The most distinctive residue of this site is an arginine almost at the start of the target chain, a lone positive charge beside a proline-containing loop and a greasy strand. The target is Veg protein, and the binder is a helical minibinder of 94 residues. Structures and binding changes alike are computed by a model that scores predicted interfaces; nothing here is measured.

Target, Veg protein: MARNALLDIKRSLDGHIGERILLKANGGRRKTVERSGILEETYPSVFVVKLDDDQLFERVSYSYADILTETVELTVCRENEHIRITFVQQ

Starting binder: NELEEERLRAELDFLVDFAFLMLRYYDPDIAEYEEEVERIVEEEPDPRRAIIRALRVLTRLYRRIYAEEEDEELKEELREAFEAIRRAFLRALQ

Predicted structure:
């Protein structure tokens, strides 16, 4: 059931609040936007990222469904490892 | 003061996107509320007043979704979601 998959994705992200992440988002039509920032907070259906931007304090939100469908690919970046957040049964 | 208004306008844009992205999970039929908020964002010259007015529209939307939802677990999740939205909007005014 899709709801359980979304909850699993949220649980995976809960453990990484405050960590550096890399996002690759498909904007459709050949648009792939790559962004980096800090996973600021997880909410029931969305999560918020504080971007590494030199301008305003830019925050963006994404849904867990975006992770599930791979419309957004999220990687947690630690000093010596990178962890892709995805839905994997088992 | 002028820089503060620019900051509040950017914050309002984030808050509106955040709120509708979260609430559409619970009810995707929200276009009329999105249109109402879009008009507020475009037409209200005072960003603090725009934030308050947008939150009022979102509160009406939340109440509708909550009243129509029969699953107690989803109702509790929705309540938590809206509390997060409300808190974010009010924090922007501080």
């Amino acid at each position: 059931m899709a709801r359980n998959a979304l909850l699993d994705i949220k649980r995976s992200l809960d453990g990484h609040i405050g960590e550096r992440i890399l996002l690759k988002a498909n904007g459709g039509r050949r648009k792939t936007v790559e962004r980096s920032g800090i996973l600021e907070e997880t909410y029931p259906s969305v999560f918020v990222v504080k971007l590494d931007d030199d301008q305003l304090f830019e925050r963006v939100s994404y849904s867990y469904a975006d992770i599930l469908t791979e419309t957004v690919e999220l990687t947690v970046c630690r000093e010596n490892e990178h962890i892709r957040i995805t839905f994997v049964q088992q | 003061n002028e820089l503060e208004e620019e900051r509040l306008r950017a914050e309002l844009d984030f808050l509106v996107d955040f709120a509708f992205l979260m609430l559409r999970y619970y009810d995707p039929d929200i276009a009329e509320y999105e249109e109402e908020v879009e008009r507020i964002v475009e037409e209200e010259p005072d960003p603090r007043r725009a934030i308050i007015r947008a939150l009022r529209v979102l509160t009406r939307l939340y109440r509708r979704i909550y009243a129509e939802e029969e699953d107690e677990e989803l109702k509790e999740e929705l309540r938590e979601a809206f509390e997060a939205i409300r808190r974010a909007f009010l924090r922007a005014l501080q």

The arginine is R3. In the starting model, the binder's helix 4 offers it E73 and E77 as salt-bridge partners, with L74 packed alongside, while Y25 on helix 1 hydrogen-bonds to it. The rest of helix 1 runs along the target's strands: F14 packs against V48, R59 and V60, F18 against Y43, V46 and V48, and L21 against V46, S61, Y62 and S63. E11 pairs with target R59. M22 packs on Y43 and V46, and its backbone hydrogen-bonds to S45. On helix 4, A81 rests on P44 and A84 on Y43. Each candidate below is compared with the running best, which at first is this starting binder.

E11A + Y25M is the first candidate, and it is far inferior by the score, so the start remains the running best. Alanine at 11 gives up the salt bridge with target R59. Methionine at 25 still packs on S45 but loses the hydrogen bond to R3 and the contact with L6. Binder residues E73 and L74 lose their hold on R3 too. Losing polar partners for two target arginines probably hurts, though the pair can't be separated.

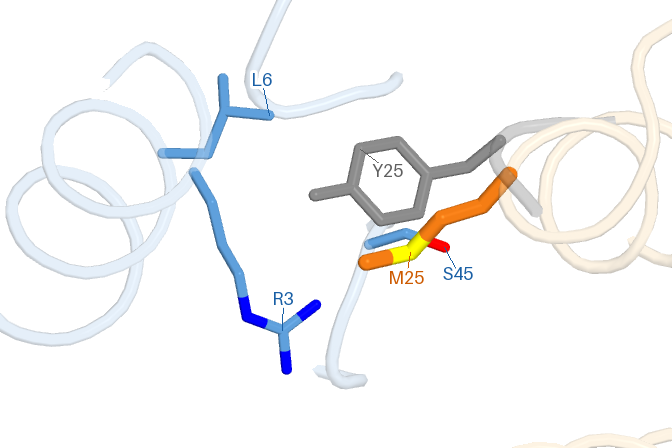
Y25M beside target residues R3, L6 and S45, with the old side chain gray, the new one orange and the target blue. The close-ups each come from a single predicted structure, whose polar contacts are dashed; only those that persist from model to model count as bonds in the text.

With F18L + L21A, predicted binding is greatly reduced, and neither replacement is kept. F18 fills space against Y43, V46 and V48; leucine there keeps only Y43. L21 covers V46 and S61 to S63, whereas alanine makes only slight contact with S45, V46 and S61. Both side chains are smaller than the originals, which likely leaves the strand surface poorly covered.

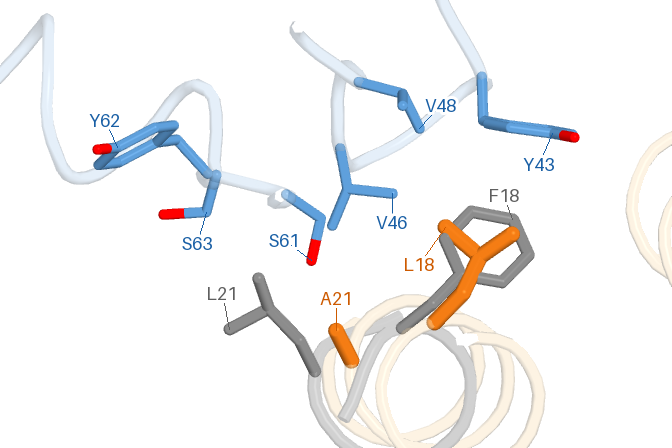
F18L and L21A facing target residues Y43, V46, V48, S61, Y62 and S63.

The next candidate joins Y26M on helix 1 to E80L on helix 4. It is far inferior by the score, and the start still stands. Both original residues sit at the rim, Y26 lightly touching P44 and S45, and E80 lightly touching P44. The model finds no dependable placement for the changed binder, so new contacts can't be read. Such light contacts don't explain so large a loss.

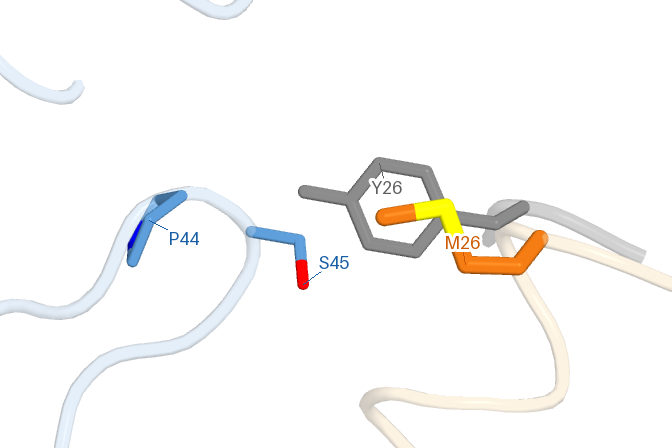
Y26M near target residues P44 and S45.

Y25H, tried alone, is inferior by the score, and the tyrosine stays. Y25 hydrogen-bonds to R3 and packs on L6 and S45; histidine keeps only the packing on S45. Histidine is a smaller aromatic ring without tyrosine's hydroxyl, so it plausibly serves this mixed polar and greasy corner less well.

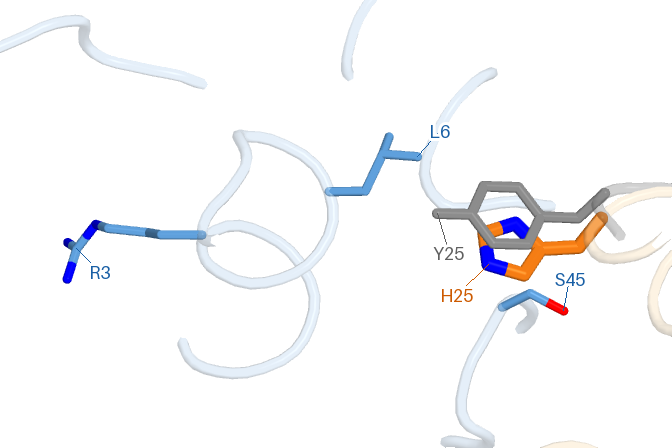
Y25H at target residues R3, L6 and S45.

F14Y + L21V leaves predicted binding greatly reduced, and the start is retained. F14 packs on V48, R59 and V60, and L21 on V46, S61, Y62 and S63. No reliable pose emerges for the pair, so the fate of those contacts is unknown. One possible reason is that tyrosine brings a polar hydroxyl to a largely nonpolar patch while valine covers less than leucine.

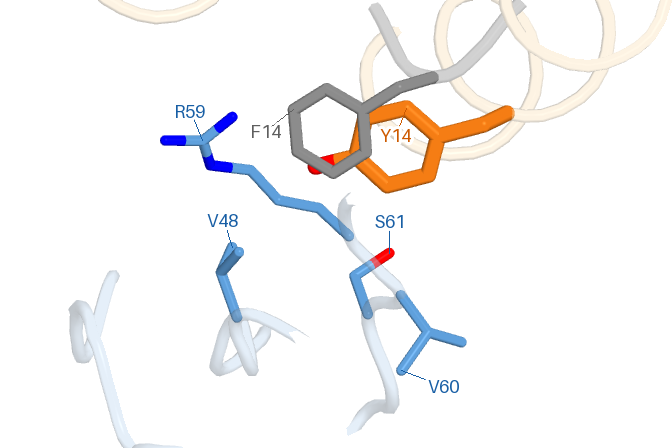
F14Y beside target residues V48, R59, V60 and S61.

On helix 4, L74D + E80F is far inferior by the score and goes no further. L74 packs on R3, and aspartate replaces that packing with a salt bridge. The neighbouring E73 loses its own salt bridge with R3, however, so the new charge seems to substitute for an old one rather than add to it. At 80, phenylalanine has no steady contact in place of glutamate's light touch on P44. The share of each replacement is unknown.

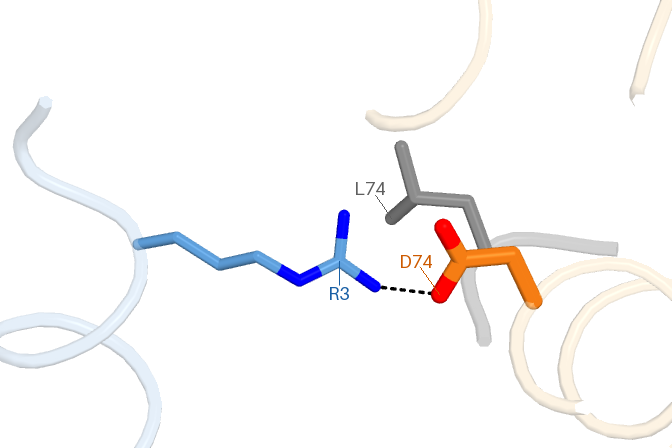
L74D approaching target residue R3.

F18A is a single replacement, and its predicted binding is greatly reduced; F18 stays. Phenylalanine packs on Y43, V46 and V48 in the middle of the helix 1 contact. The alanine version has no trustworthy pose. Since nothing else changes, the loss belongs to this position, and the likeliest reason is the removal of a large nonpolar ring.

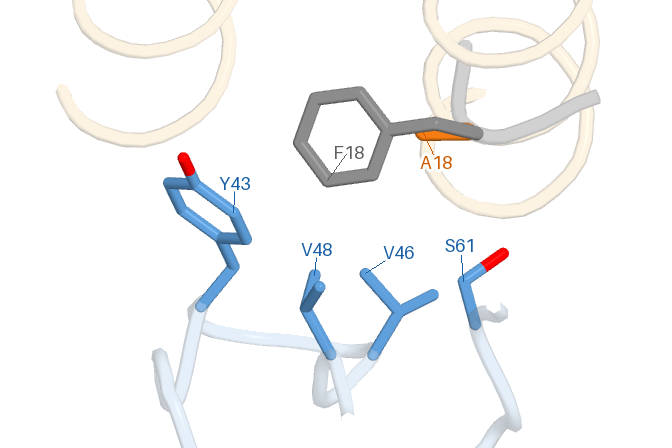
F18A opposite target residues Y43, V46, V48 and S61.

M22V + Y26Q is again far inferior by the score, and the start holds its place. M22 packs on Y43 and V46 while its backbone hydrogen-bonds to S45; Y26 only grazes P44 and S45. The model can't position the changed binder convincingly. Valine is shorter than methionine and may reach less of the Y43 and V46 surface, but Y26Q could contribute as well.

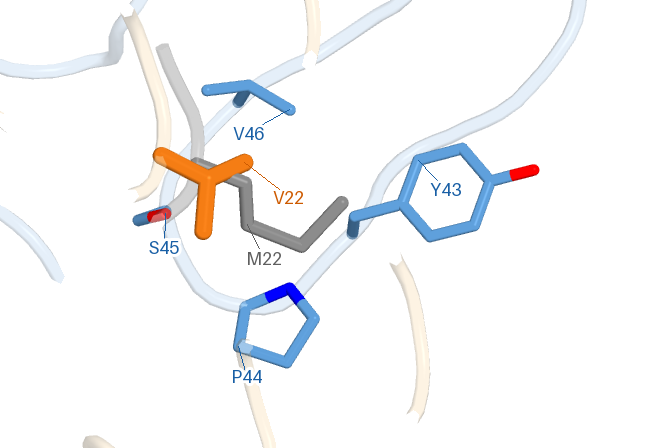
M22V near target residues Y43, P44, S45 and V46.

F18L returns in F18L + L21V, and predicted binding falls by a large margin, so neither replacement is adopted. The original pair covers the strand from Y43 to V48 and on to S63. The prediction gives no clear pose for the new one. Both side chains lose bulk, a plausible reason for the drop, though the two effects remain tangled.

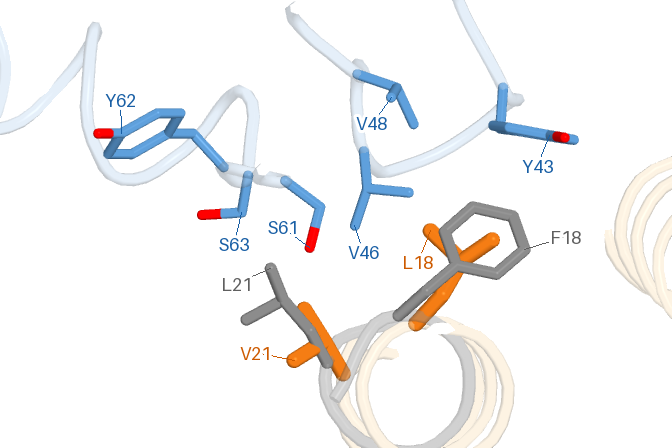
F18L and L21V along target residues Y43, V46, V48, S61, Y62 and S63.

F18L + E77I, which spans both helices, is far inferior by the score, and the running best is unchanged. F18 packs on Y43, V46 and V48, while E77 forms a salt bridge with R3 and packs on P44. The resulting pose is too uncertain to show what replaces them. Isoleucine has no charge to offer the target's arginine, which may add to the cost of a smaller residue at 18.

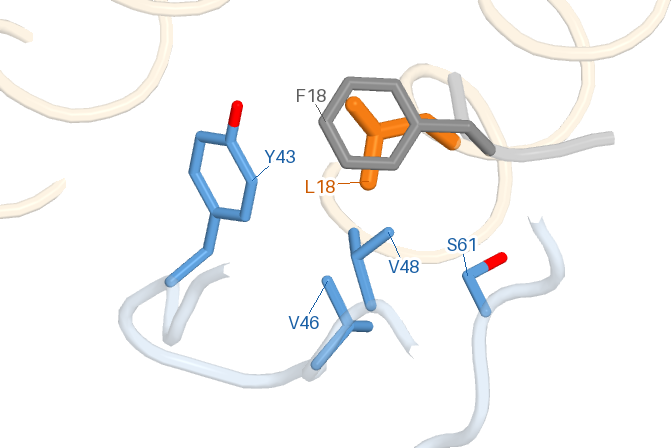
F18L with target residues Y43, V46, V48 and S61.

A10V, on helix 1, is superior by the score and becomes the running best, so V10 is carried into every later candidate. Neither alanine nor valine has a steady contact with the target. The contacts therefore don't explain the gain.

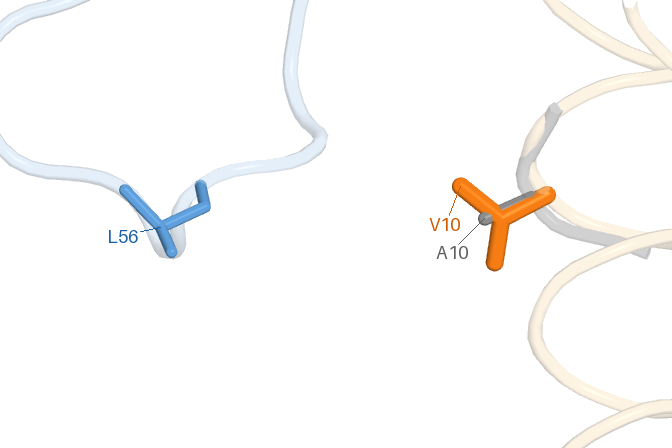
A10V, with target residue L56 drawn nearby.

R24K + L78A is inferior by the score, and the A10V design remains the running best. None of these side chains, old or new, has a steady target contact. The changes appear elsewhere: binder E6 and V10 gain packing on L56, and V10 also on E58, while M22 loses its backbone hydrogen bond to S45, Y25 its packing on L6 and E77 its packing on P44. A smaller residue at 78 may disturb the binder's own packing, but that is a guess.

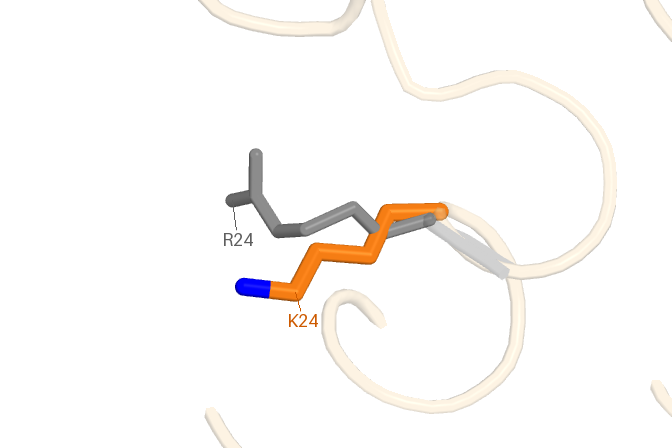
R24K, with no target residue close enough to be drawn.

For D17N + E80D, predicted binding is reduced, and D17 and E80 are both kept. D17 lightly touches S61, and asparagine gains a hydrogen bond there. E80 now packs on P44, a contact that the shorter aspartate loses. Around them, E73 loses its salt bridge with R3, M22 its backbone hydrogen bond to S45, and A81 its packing on P44. The single gain at S61 probably doesn't repay these losses.

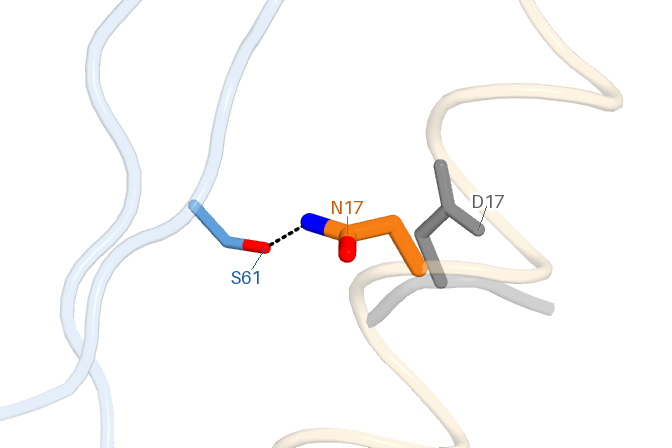
D17N next to target residue S61.

L21K + I52R is superior by the score, and the running best now carries A10V, L21K and I52R. L21 packs on V46, S61, Y62 and S63; the lysine instead hydrogen-bonds to the backbone of S61. R52, on helix 3, has no steady target contact, and neither did I52. A long polar side chain may suit the serine-bearing edge of the site, but the gain can't be assigned to lysine alone.

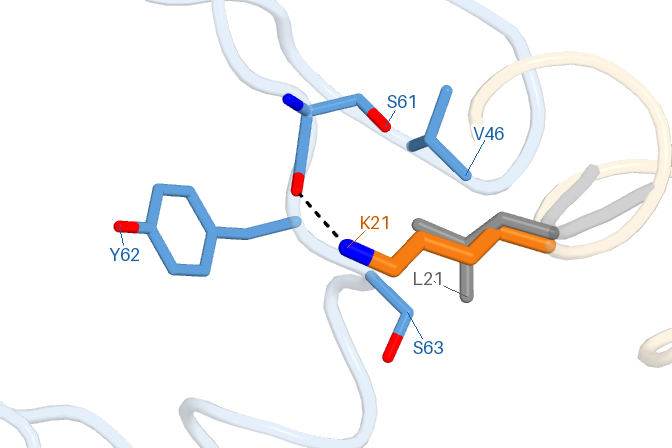
L21K among target residues V46, S61, Y62 and S63.

Against this new background, F18L + A81D is far inferior by the score, and neither replacement is kept. F18, which now also packs on S61, gives way to a leucine that touches only V46 and S61. D81 still packs on P44 and adds a hydrogen bond to S45. Yet Y25 loses its hydrogen bond to R3, and M22 its backbone hydrogen bond to S45. The smaller nonpolar residue at 18 is a likely part of the problem.

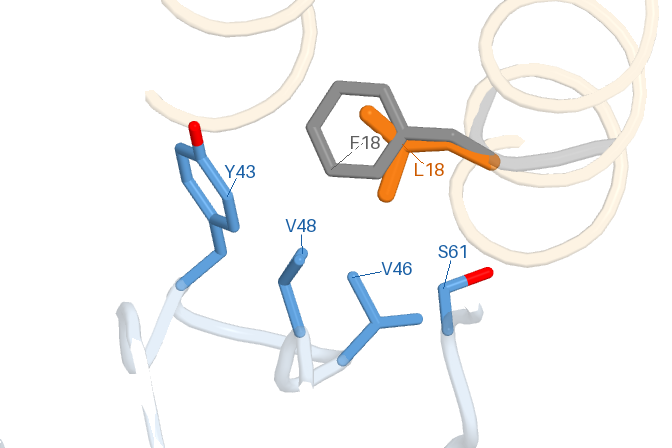
F18L at target residues Y43, V46, V48 and S61.

E11Y on its own leaves predicted binding essentially unchanged, so E11 stays. Glutamate forms a salt bridge with target R59, and tyrosine only brushes it. The model evidently doesn't depend on that charge pair; perhaps the large aromatic ring compensates in part, though its contact is slight.

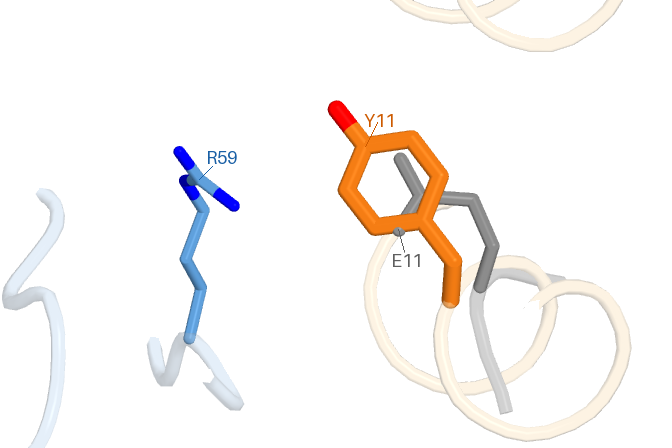
E11Y beside target residue R59.

F18L + Y25H combines two positions seen before, and predicted binding is greatly reduced; the running best stands. Leucine keeps Y43 and V46 but loses V48 and S61. Histidine keeps S45 but loses R3 and L6. M22 also lets go of Y43, V46 and its backbone hydrogen bond to S45. Less bulk at 18 and no tyrosine hydroxyl at 25 plausibly weaken both parts of helix 1.

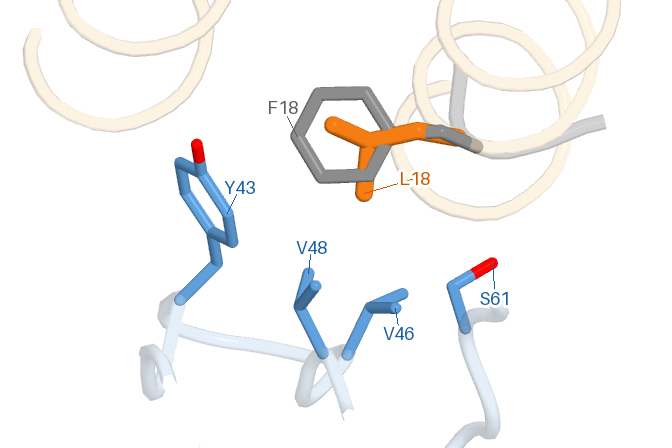
F18L, from the candidate with Y25H, at target residues Y43, V46, V48 and S61.

E5R + F18W is inferior by the score and isn't carried forward. Residue 5 has no steady target contact in either form. Tryptophan at 18 packs on Y43 and S61 but loses V46 and V48, while A81 loses P44, A84 loses Y43, and M22 its backbone hydrogen bond to S45. Tryptophan may simply be too large for the space that phenylalanine fills, although E5R also changes the binder's charge.

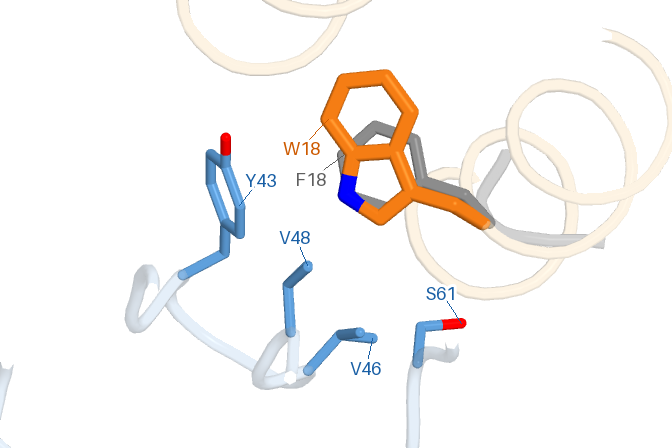
F18W with target residues Y43, V46, V48 and S61.

The overall best is therefore the start plus A10V, L21K and I52R, predicted to be far superior to the start, with a confident modelled interface.

Final binder: NELEEERLRVELDFLVDFAFKMLRYYDPDIAEYEEEVERIVEEEPDPRRAIRRALRVLTRLYRRIYAEEEDEELKEELREAFEAIRRAFLRALQ

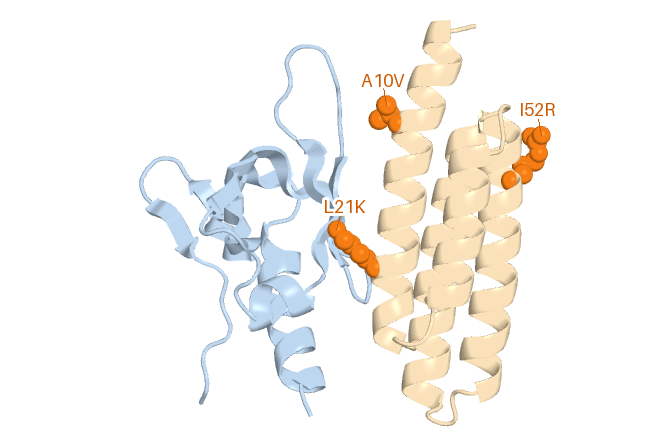
The whole final complex, with the target pale blue, the binder pale orange, and the side chains that differ from the start shown as orange spheres.

What the predictions favor for this target is a greasy helix face with polar contacts around it. Position 18 carries the centre and wants phenylalanine: alanine alone costs a great deal, and every candidate with leucine or tryptophan there also loses, though always with a second replacement. F14 and M22 supply nonpolar packing on V48 and V60, and on Y43 and V46. Their replacements were tried only in pairs, so keeping them is prudent rather than proven. Position 25 wants tyrosine, which joins R3, L6 and S45; histidine alone is worse.

R3 is best met by acids at 73 and 77, with leucine kept at 74, since an added aspartate there came with a large loss, though alongside E80F. Small alanines at 81 and 84 fit against P44 and Y43. Position 21 accepts a long polar lysine reaching S61, at least together with I52R, while the smaller alanine and valine appear only in losing pairs. The acid at 11 looks optional, since tyrosine does equally well. Things to avoid are shrinking the central ring, giving up tyrosine at 25, and trusting one new contact when its neighbours lose theirs. The benefit of A10V is a reminder that a helpful replacement need not show a steady contact at all.